Researcher: Let's start with the target, Elongin-B, and the minibinder placed against it. The target sequence is: MDVFLMIRRHKTTIFTDAKESTTVYELKRIVEGILKRPPEDQRLYKDDQLLDDGKTLGDSGFTNQTARPQAPATVGLAFRISDDAFEQLQVDPFSNPPELPDVMKPQDSGSTANEQSVQ
The starting binder is: GYRIVMRIVRNDDDDDDDDDDDDDDDNLILRILIYDDDNEEDEYELFFPSKKTAKRYLKALEEEDPDNILVKLLKAILSQ

Computed backbone of the complex, before any changes:
Amino acid sequence: MDVFLMIRRHKTTIFTDAKESTTVYELKRIVEGILKRPPEDQRLYKDDQLLDDGKTLGDSGFTNQTARPQAPATVGLAFRISDDAFEQLQVDPFSNPPELPDVMKPQDSGSTANEQSVQ
Amino acid sequence: GYRIVMRIVRNDDDDDDDDDDDDDDDNLILRILIYDDDNEEDEYELFFPSKKTAKRYLKALEEEDPDNILVKLLKAILSQ
Repeated sequence: MDVFLMIRRHKTTIFTDAKESTTVYELKRIVEGILKRPPEDQRLYKDDQLLDDGKTLGDSGFTNQTARPQAPATVGLAFRISDDAFEQLQVDPFSNPPELPDVMKPQDSGSTANEQSVQ
Repeated sequence: GYRIVMRIVRNDDDDDDDDDDDDDDDNLILRILIYDDDNEEDEYELFFPSKKTAKRYLKALEEEDPDNILVKLLKAILSQ
């Protein structure tokens, strides 16, 4: 069964799908590919509850019925800051949901820093 | 208000052995930046791990909520 998730830390959100049989550790690997922090430097949370690497998302309380594409379940993310400590879990909500234009334009205003072209 | 700037980011940390440039598109991380007009330091980042993930997400989301704003966003990004 598919589950749809937002993995959130501070002002960062990762949207992904997974299976109820996906493990928490596998989710940490997805985070590693994007944010470049290894799983041992990550803590994942459902609400306030720290998730166990070896458990599945289903065993951790994520279900197809509650983690829908239009209302994905939130997974909190905190990073290690030292050998002994992790940062506090903090997710900064959007101050206002984005209102997208009907068409996403490559942005022509002087704020266009297209990573494809700048690299 | 706020302003949205879309960027597509290749995973270039390992990009130097990308000799074939036909990267499968599955390695492209979609990075979407949302700026608050009142505070340009308030930058929100949205990621999809790959184009393949974004396509799966779009298909599922469109089936349930075709008028969702993320449907429009994903279609624009993926139709490039």
How does this design sit?

Modeller: Its third strand lies along a target strand. Binder residues Glu45 and Phe47 pair backbone to backbone with target residues Lys11, Thr13 and Phe15, while the Phe47 side chain reaches target Ile14, Ile34 and Leu35. Beside it, binder Pro49 sits among target Ile14, Thr16, Ile30 and Ile34. The binder's second helix covers target Phe4, Phe15, Pro69 and Gln70 with Tyr57, Ala60 and Leu61; on the same helix, Arg56 pairs with target Asp17 and Glu64 with target Arg68. At the other end, binder Tyr2, Ile4 and Ile34 meet a target loop around Phe94, Pro98 and Leu100. All of this, shapes and outcomes alike, is computed; no assay stands behind it.

Researcher: Round one is Ile34Leu, on the binder's second strand, where the isoleucine rests on target Phe94. Is that replacement something I'd regret ordering, binding-wise?

Modeller: Not really; predicted binding is about unchanged, so the incumbent stays. Leu34 keeps Phe94 and adds target Pro98, while the shifted pose loses binder Asn11's hydrogen bond to target Lys36. Probably one greasy side chain simply stands in for another of the same size.

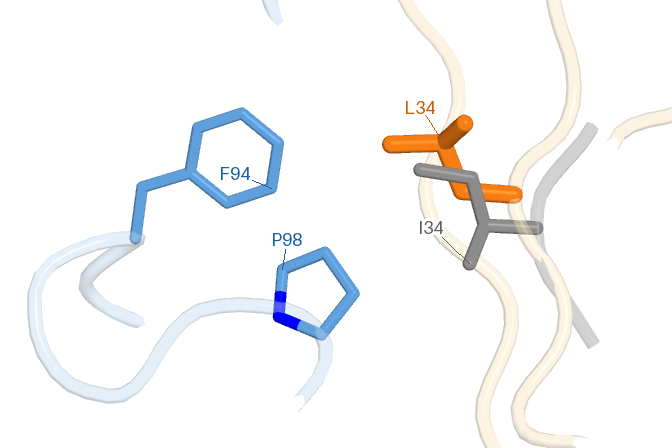
Ile34Leu beside target Phe94 and Pro98, with the old side chain gray, the new one orange and the target's residues blue, the old binder laid onto the new pose. The close-ups each come from a single predicted structure, whose polar contacts are dashed; the text counts only contacts that most of the models share.

Researcher: The next round combines Glu41Ile, Tyr44Glu, Ala60Glu and Leu73Met. Glu41 only grazes target Lys11, Tyr44 lies on Lys11 and Phe94, Ala60 on helix two nestles against Phe4 and Pro69, and Leu73 on helix three meets Leu100. Does the set make the binder stick better?

Modeller: No, predicted binding gets worse, and none of the four is kept. Glu44 rests on target Phe94 and Ser95 and its side chain hydrogen-bonds to Ser95's backbone, but contact with Lys11 goes. Glu60 keeps Pro69 and loses Phe4; Ile41 and Met73 hold nothing steadily. A charged, bulkier residue at 60 plausibly suits that greasy patch poorly, though the round can't separate the four.

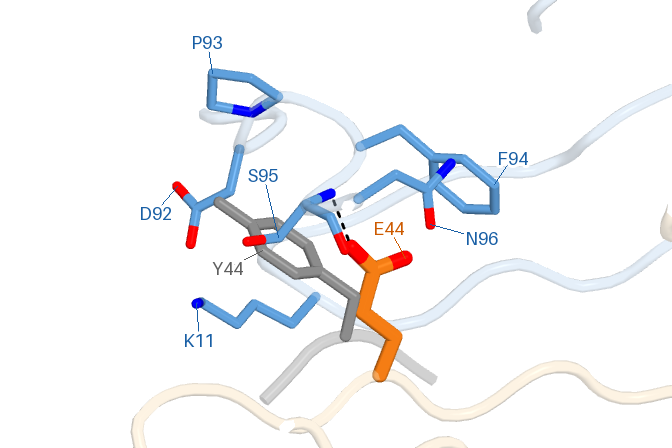
Tyr44Glu near target Lys11, Asp92, Pro93, Phe94, Ser95 and Asn96.

Researcher: Now Glu43Tyr, Glu45Trp, Arg56His and Leu70Asp. Glu43 hardly meets target Lys11, Glu45 pairs through its backbone with Lys11 and Thr13, Arg56 forms a salt bridge with Asp17, and Leu70 on helix three covers Phe15. Would one anticipate weaker binding than the incumbent's?

Modeller: Yes, weaker binding is anticipated, and the incumbent stands. Tyr43 now lies on Lys11, Trp45 keeps the backbone pairing, and His56 hydrogen-bonds to target Asp2 and Asp17. Asp70, however, has no steady contact. Trading a greasy side chain for a charged one beside Phe15 is a likely cost, but the replacements came together and the blame can't be assigned.

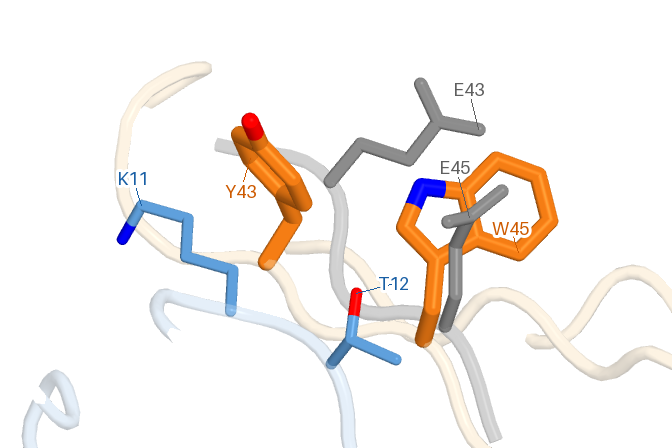
Glu45Trp and Glu43Tyr near target Lys11 and Thr12.

Researcher: Ala76Leu is alone in its round. Ala76, on helix three, comes only marginally near target Met104. Would I regret ordering it?

Modeller: Not really; the prediction is roughly level, and Ala76 remains. Leu76 merely skims target Pro106. Elsewhere, binder Glu64 loses its salt bridge with Arg68 and its hydrogen bond to Gln70, and Tyr57 gains Pro72. The extra bulk probably finds too little target surface to matter.

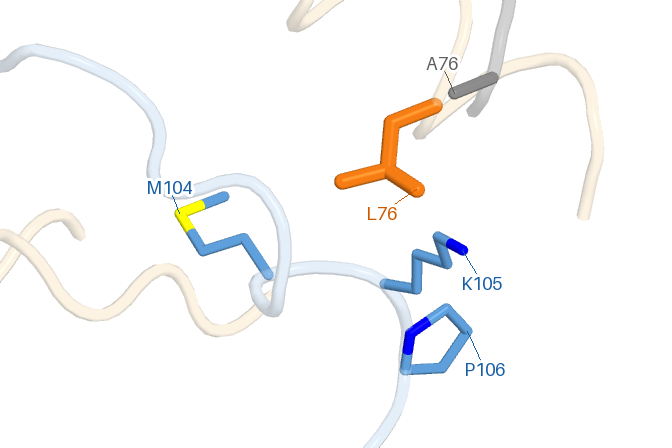
Ala76Leu near target Met104, Lys105 and Pro106.

Researcher: Next is Thr53Val, at the part of helix two that rests on target Thr16. Does it make the binder stick better?

Modeller: Yes, binding is predicted to improve, and Val53 joins the incumbent. It still rests on Thr16, even though the shifted pose gives up Tyr2 on Pro98, Asn11's bond to Lys36 and Leu46 on Phe94. Valine is close to threonine in size but less polar, which may suit a buried contact better.

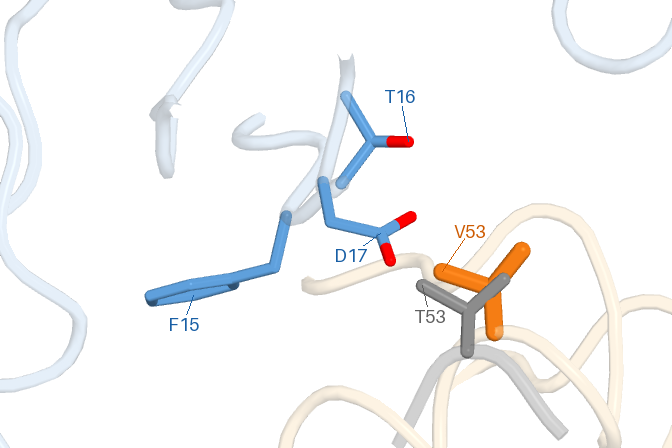
Thr53Val near target Phe15, Thr16 and Asp17.

Researcher: With Val53 in place, the next set is Ile29Gln, Glu41Gln, Glu43Gln and Phe47Met. Ile29 on strand two touches target Ile34; Glu41 has no steady partner and Glu43 is only near Lys11. Phe47 covers Thr12, Ile14, Ile34 and Leu35 and pairs through its backbone with Thr13 and Phe15. Would one anticipate poorer binding?

Modeller: No, comparable binding is anticipated, and the set isn't adopted. Gln29's side chain hydrogen-bonds to the backbone of target Gly33, and Gln41 gains a hydrogen bond from its own backbone to Lys11. Met47 keeps the strand pairing, Ile14 and Ile34, but loses Thr12 and Leu35. New polar contacts may offset the lost greasy ones.

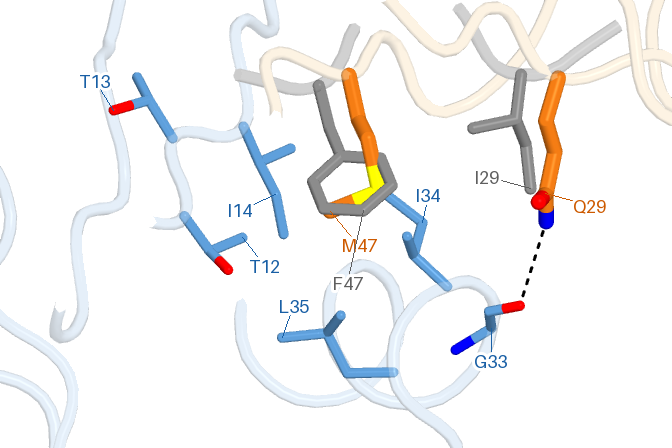
Phe47Met and Ile29Gln near target Thr12, Thr13, Ile14, Gly33, Ile34 and Leu35.

Researcher: Then Phe47Leu, Leu61Pro, Glu64Arg and Asn68Lys. Phe47 is as we left it; Leu61 covers target Pro69 and Gln70, Glu64 pairs with Arg68 while touching the same two residues, and Asn68 just reaches Gln70. Is this a set I'd regret?

Modeller: Very probably; predicted binding is far worse, and the incumbent is untouched. Leu47 keeps its backbone pairing, Ile14 and Ile34, but positions 61, 64 and 68 all lose steady contact. Proline is a poor fit inside a helix, and that may well contribute, though nothing here isolates it from the other three.

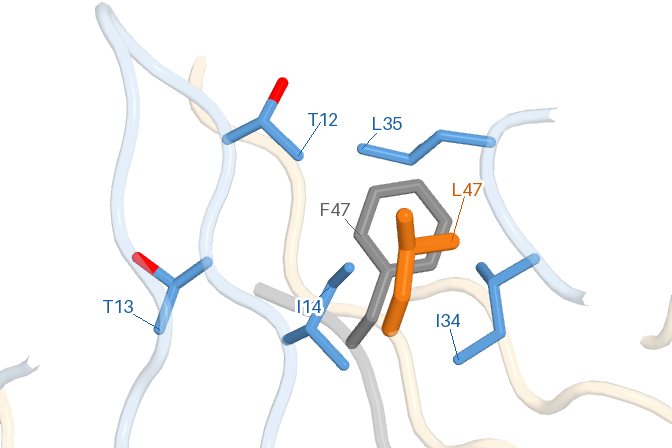
Phe47Leu near target Thr12, Thr13, Ile14, Ile34 and Leu35.

Researcher: Tyr44Arg comes singly. In the incumbent, Tyr44 on strand three lies against target Lys11, Pro93 and Phe94, and its side chain hydrogen-bonds to Pro93's backbone. Does arginine there help the binder stick?

Modeller: No, binding is predicted to stay roughly where it was, so Tyr44 stays for now. Arg44 keeps those contacts and adds target Asp92, with side-chain hydrogen bonds to the backbones of Asp92 and Pro93. Attraction to the aspartate may be balanced by repulsion from Lys11.

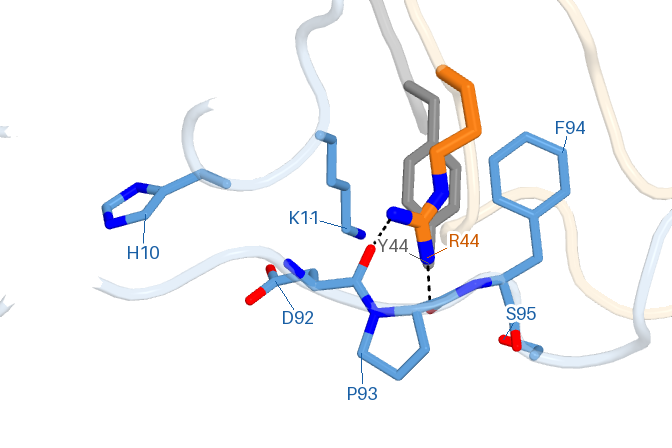
Tyr44Arg near target His10, Lys11, Asp92, Pro93, Phe94 and Ser95.

Researcher: Leu61Ile is a subtle one, at the helix-two leucine that covers target Pro69 and Gln70. Would one anticipate the variant to bind less well than the incumbent?

Modeller: Yes, weaker binding is anticipated, and Leu61 stays. Ile61 scarcely meets Pro69 or Gln70. Nearby, Pro49 loses Ile14 and Ile30, and Tyr57's hydrogen bond moves from Pro69's backbone to Leu5's. The two side chains are equally greasy, so the branched shape of isoleucine is the likely difference.

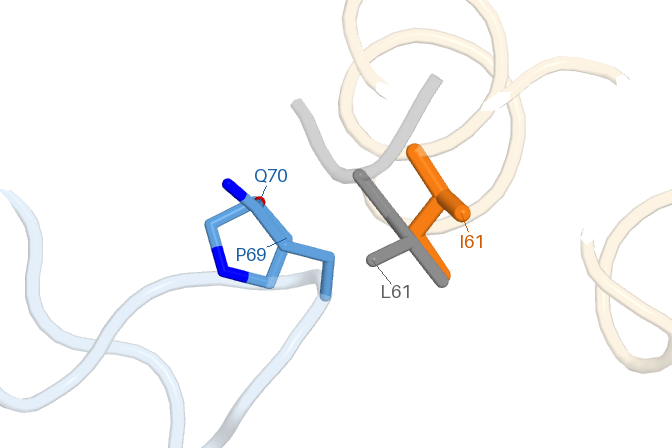
Leu61Ile near target Pro69 and Gln70.

Researcher: The next round brings Ile29Met, Tyr44Lys, Tyr57Met and Leu61Tyr. Ile29 touches Ile34, Tyr44 and Leu61 have the contacts already described, and Tyr57 lies on target Phe4, Phe15, Thr16 and Pro69, with its side chain hydrogen-bonded to Pro69's backbone. Any regrets if I order it?

Modeller: Probably strong ones; binding is predicted to be far worse, and nothing carries over. Met29 keeps Ile34 and Lys44 keeps Lys11 and Phe94. Met57 holds only Phe15 and Pro72, while Tyr61 moves onto Phe15 and leaves Pro69 and Gln70. Methionine can't replace the tyrosine's hydrogen bond, a plausible part of the loss, but four changes are mixed here.

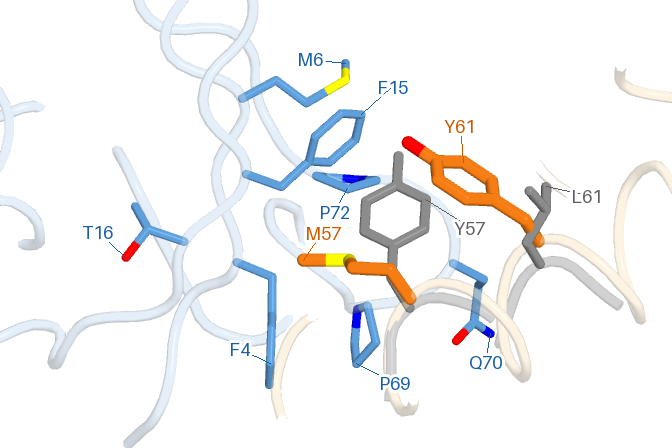
Tyr57Met and Leu61Tyr near target Phe4, Met6, Phe15, Thr16, Pro69, Gln70 and Pro72, with the old binder laid onto the new pose.

Researcher: Now Glu45Asn, Pro49Leu, Asp65Ser and Leu73Arg. Glu45 carries the backbone pairing with Lys11 and Thr13, Pro49 sits among Ile14, Thr16, Ile30 and Ile34, Asp65 only brushes Gln70, and Leu73 has no steady contact. Does this combination improve matters?

Modeller: No, the prediction is worse binding, and the incumbent holds. Leu46 takes over the pairing with Lys11 and Thr13, leaving Asn45 little to do. Leu49 swaps its whole pocket for Phe15, and Arg73 reaches Met104, Lys105 and Pro106. The loss of Pro49's greasy contacts is a likely factor, not an isolated one.

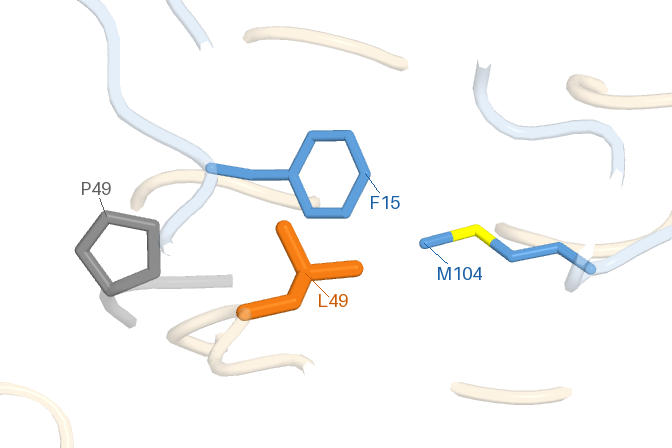
Pro49Leu near target Phe15 and Met104, with the old binder laid onto the new pose.

Researcher: Ile29Ala trims the strand-two side chain that rests on target Ile34. Would one anticipate a weaker binder?

Modeller: No, comparable binding is anticipated, and Ile29 is retained. Ala29 barely reaches Ile34, and no other contact changes. The isoleucine's extra bulk probably contributes little here.

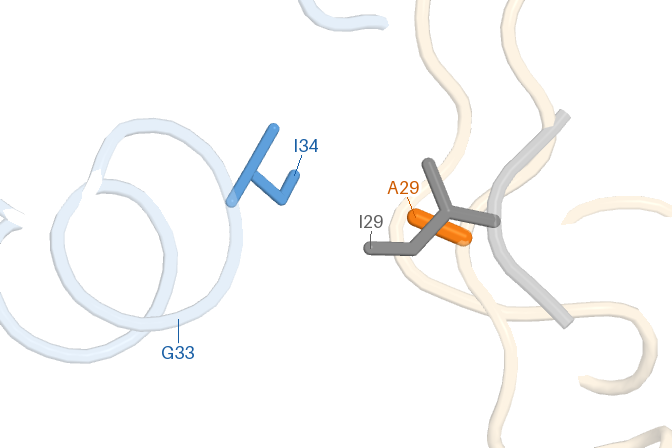
Ile29Ala near target Gly33 and Ile34.

Researcher: Val9Glu is on strand one, where the valine has no steady target contact. Would I regret ordering it?

Modeller: No, it is predicted to improve binding, and Glu9 joins Val53 in the incumbent. Glu9 touches nothing steadily either, though Asn11 regains its hydrogen bond to target Lys36 in the shifted pose. The direct contacts don't explain the gain; a negative charge facing a partly basic target is one possibility.

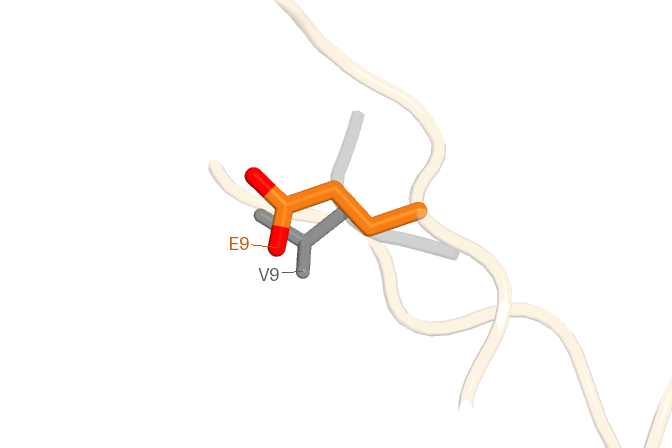
Val9Glu, with no target residue close enough to be drawn.

Researcher: Gln80His changes the binder's last residue, which has no steady contact. Does histidine make it stick better?

Modeller: No, binding is predicted to get worse, and Gln80 stays. His80 does settle on target Pro106, so a contact is gained while the prediction falls. The contacts don't account for that.

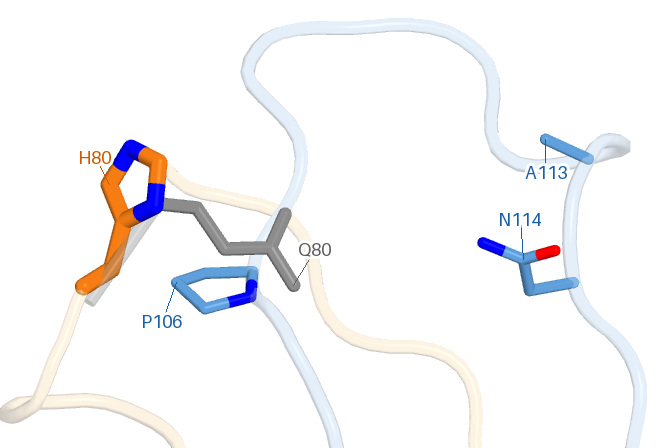
Gln80His near target Pro106, Ala113 and Asn114.

Researcher: Asp17Tyr is in the long acidic loop, away from the target. Would one anticipate poorer binding than the incumbent's?

Modeller: No, about the same binding is anticipated, and Asp17 remains. Tyr17 finds no steady partner, although binder Tyr2 now touches Phe94. A residue this far from the interface probably has little direct influence.

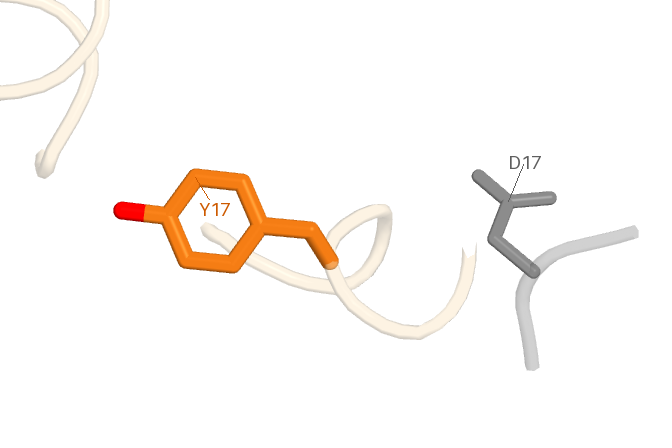
Asp17Tyr, with the old binder laid onto the new pose and no target residue close enough to be drawn.

Researcher: Tyr57Met returns, this time alone. The tyrosine still covers Phe4, Phe15, Thr16 and Pro69 and bonds to Pro69's backbone. Is it something I'd regret?

Modeller: Probably; predicted binding gets worse, and Tyr57 stays. Met57 keeps Phe4, Phe15 and Thr16 but loses Pro69 altogether, hydrogen bond included. Methionine has neither the ring nor the hydroxyl, which likely explains the drop.

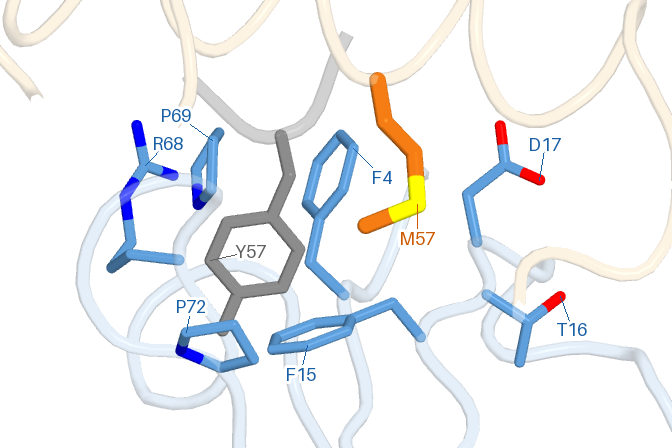
Tyr57Met near target Phe4, Phe15, Thr16, Asp17, Arg68, Pro69 and Pro72.

Researcher: Next, Tyr2Trp, Asp14Glu, Tyr44Arg and Lys72Tyr go in together. Tyr2 now only grazes Glu99 and Val118, Asp14 has no steady contact, Tyr44 lies on Lys11, and Lys72 on helix three is just within reach of Lys105. Does the set make the binder stick better?

Modeller: Yes, improved binding is predicted, and all four enter the incumbent. Trp2 rests on Pro98 and Tyr72 on Pro106, while Glu14 still touches nothing. Arg44 ends up near target Arg8, a like-charge neighbor, and Asp42's salt bridge with Lys11 is lost. Two aromatic rings on prolines are the likeliest help, but the credit belongs to the set.

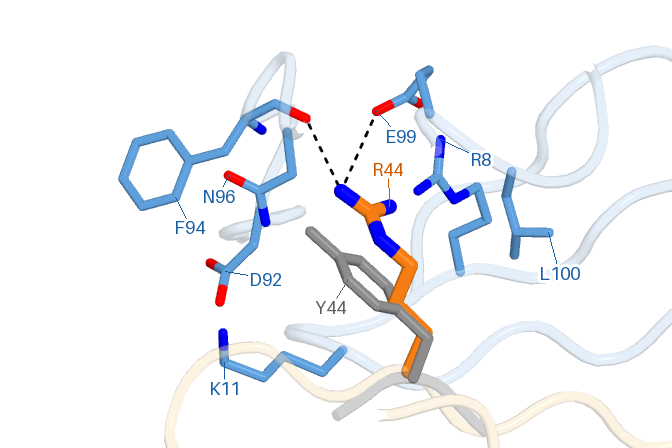
Tyr44Arg near target Arg8, Lys11, Asp92, Phe94, Asn96, Glu99 and Leu100.

Researcher: On that incumbent, consider Glu41Ser, Phe47Leu, Ile69Met and Leu70Glu. Glu41 bonds to Lys11 through its backbone, Phe47 has its usual contacts, Ile69 touches Pro101 and Leu70 covers Phe15. Would one anticipate weaker binding?

Modeller: Yes, far weaker binding is anticipated, and the incumbent is unchanged. Ser41 keeps its backbone bond, and Leu47 keeps the pairing, Ile14 and Ile34 but not Thr12 or Leu35. Met69 and Glu70 have no steady contact. Lost greasy cover, with a charge placed near Phe15, is a reasonable explanation for the set as a whole.

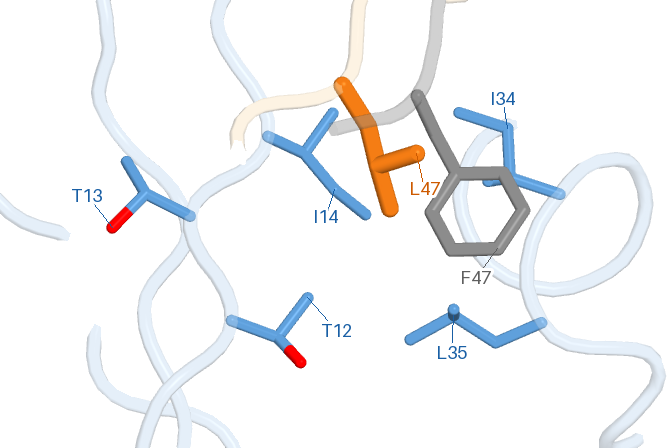
Phe47Leu near target Thr12, Thr13, Ile14, Ile34 and Leu35.

Researcher: And Asn11Tyr, Glu45Asp, Tyr57Phe and Glu64Lys? Asn11 bonds to Lys36, Glu45 pairs with Lys11 and Thr13, Tyr57 is as before, and Glu64 bridges to Arg68 while touching Pro69 and Gln70. Would I regret this order?

Modeller: Probably; binding is predicted to be worse, and none of it is adopted. Tyr11 moves to Gly33, Asp45 keeps the pairing, and Phe57 swaps Pro69 for Pro72, losing the hydrogen bond. Lys64 keeps only Gln70. Its positive charge opposite Arg68 is one likely problem among four changes.

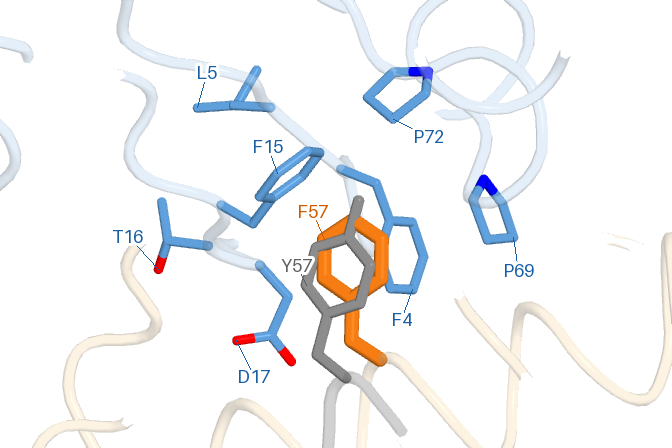
Tyr57Phe near target Phe4, Leu5, Phe15, Thr16, Asp17, Pro69 and Pro72.

Researcher: Which design leads overall?

Modeller: The incumbent with Trp2, Glu9, Glu14, Arg44, Val53 and Tyr72, predicted to bind far better than the start. Its sequence is: GWRIVMRIERNDDEDDDDDDDDDDDDNLILRILIYDDDNEEDERELFFPSKKVAKRYLKALEEEDPDNILVYLLKAILSQ

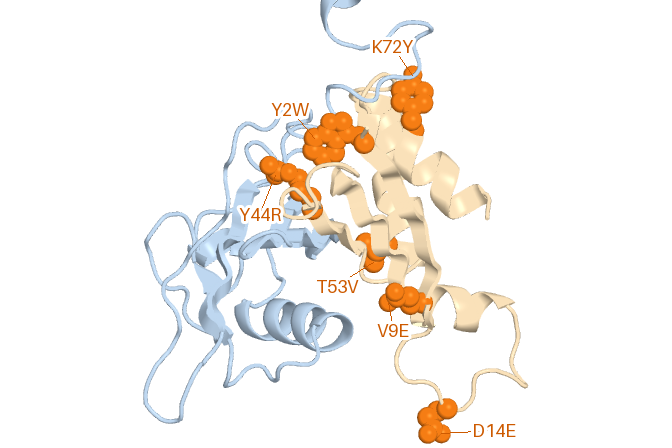
The whole final complex, target pale blue and binder pale orange, with the side chains that differ from the start as orange spheres.

Researcher: So what does Elongin-B want from a binder here?

Modeller: The predictions favor a strand paired with target Lys11 to Phe15 and a helix laid over Phe4, Phe15, Pro69 and Gln70. On the helix, Leu61 and Tyr57 have the clearest support, since Ile61 and Met57 each do worse alone: position 61 wants leucine's shape, and 57 an aromatic ring with a hydroxyl. Position 53 favors valine over threonine.

The rest is less certain. Phe47 and Pro49 fill the greasy ground around Ile14 and Ile34; leucine at either appears only in losing sets, while Met47 sits in a set that holds level. Leu70 looks best kept greasy against Phe15, and Ala60 small. Charges should oppose the target's: Glu64 toward Arg68, Arg56 toward Asp17. Aromatic residues at 2 and 72 seem to suit Pro98 and Pro106, but they are tested only together.

Position 29 is forgiving, since alanine there costs nothing noticeable, and 44 accepts tyrosine or arginine. What to avoid is proline within the helix, charge against the greasy patches, and trust in contact alone: His80 gains a contact and is predicted worse, while Glu9 gains none and is predicted better.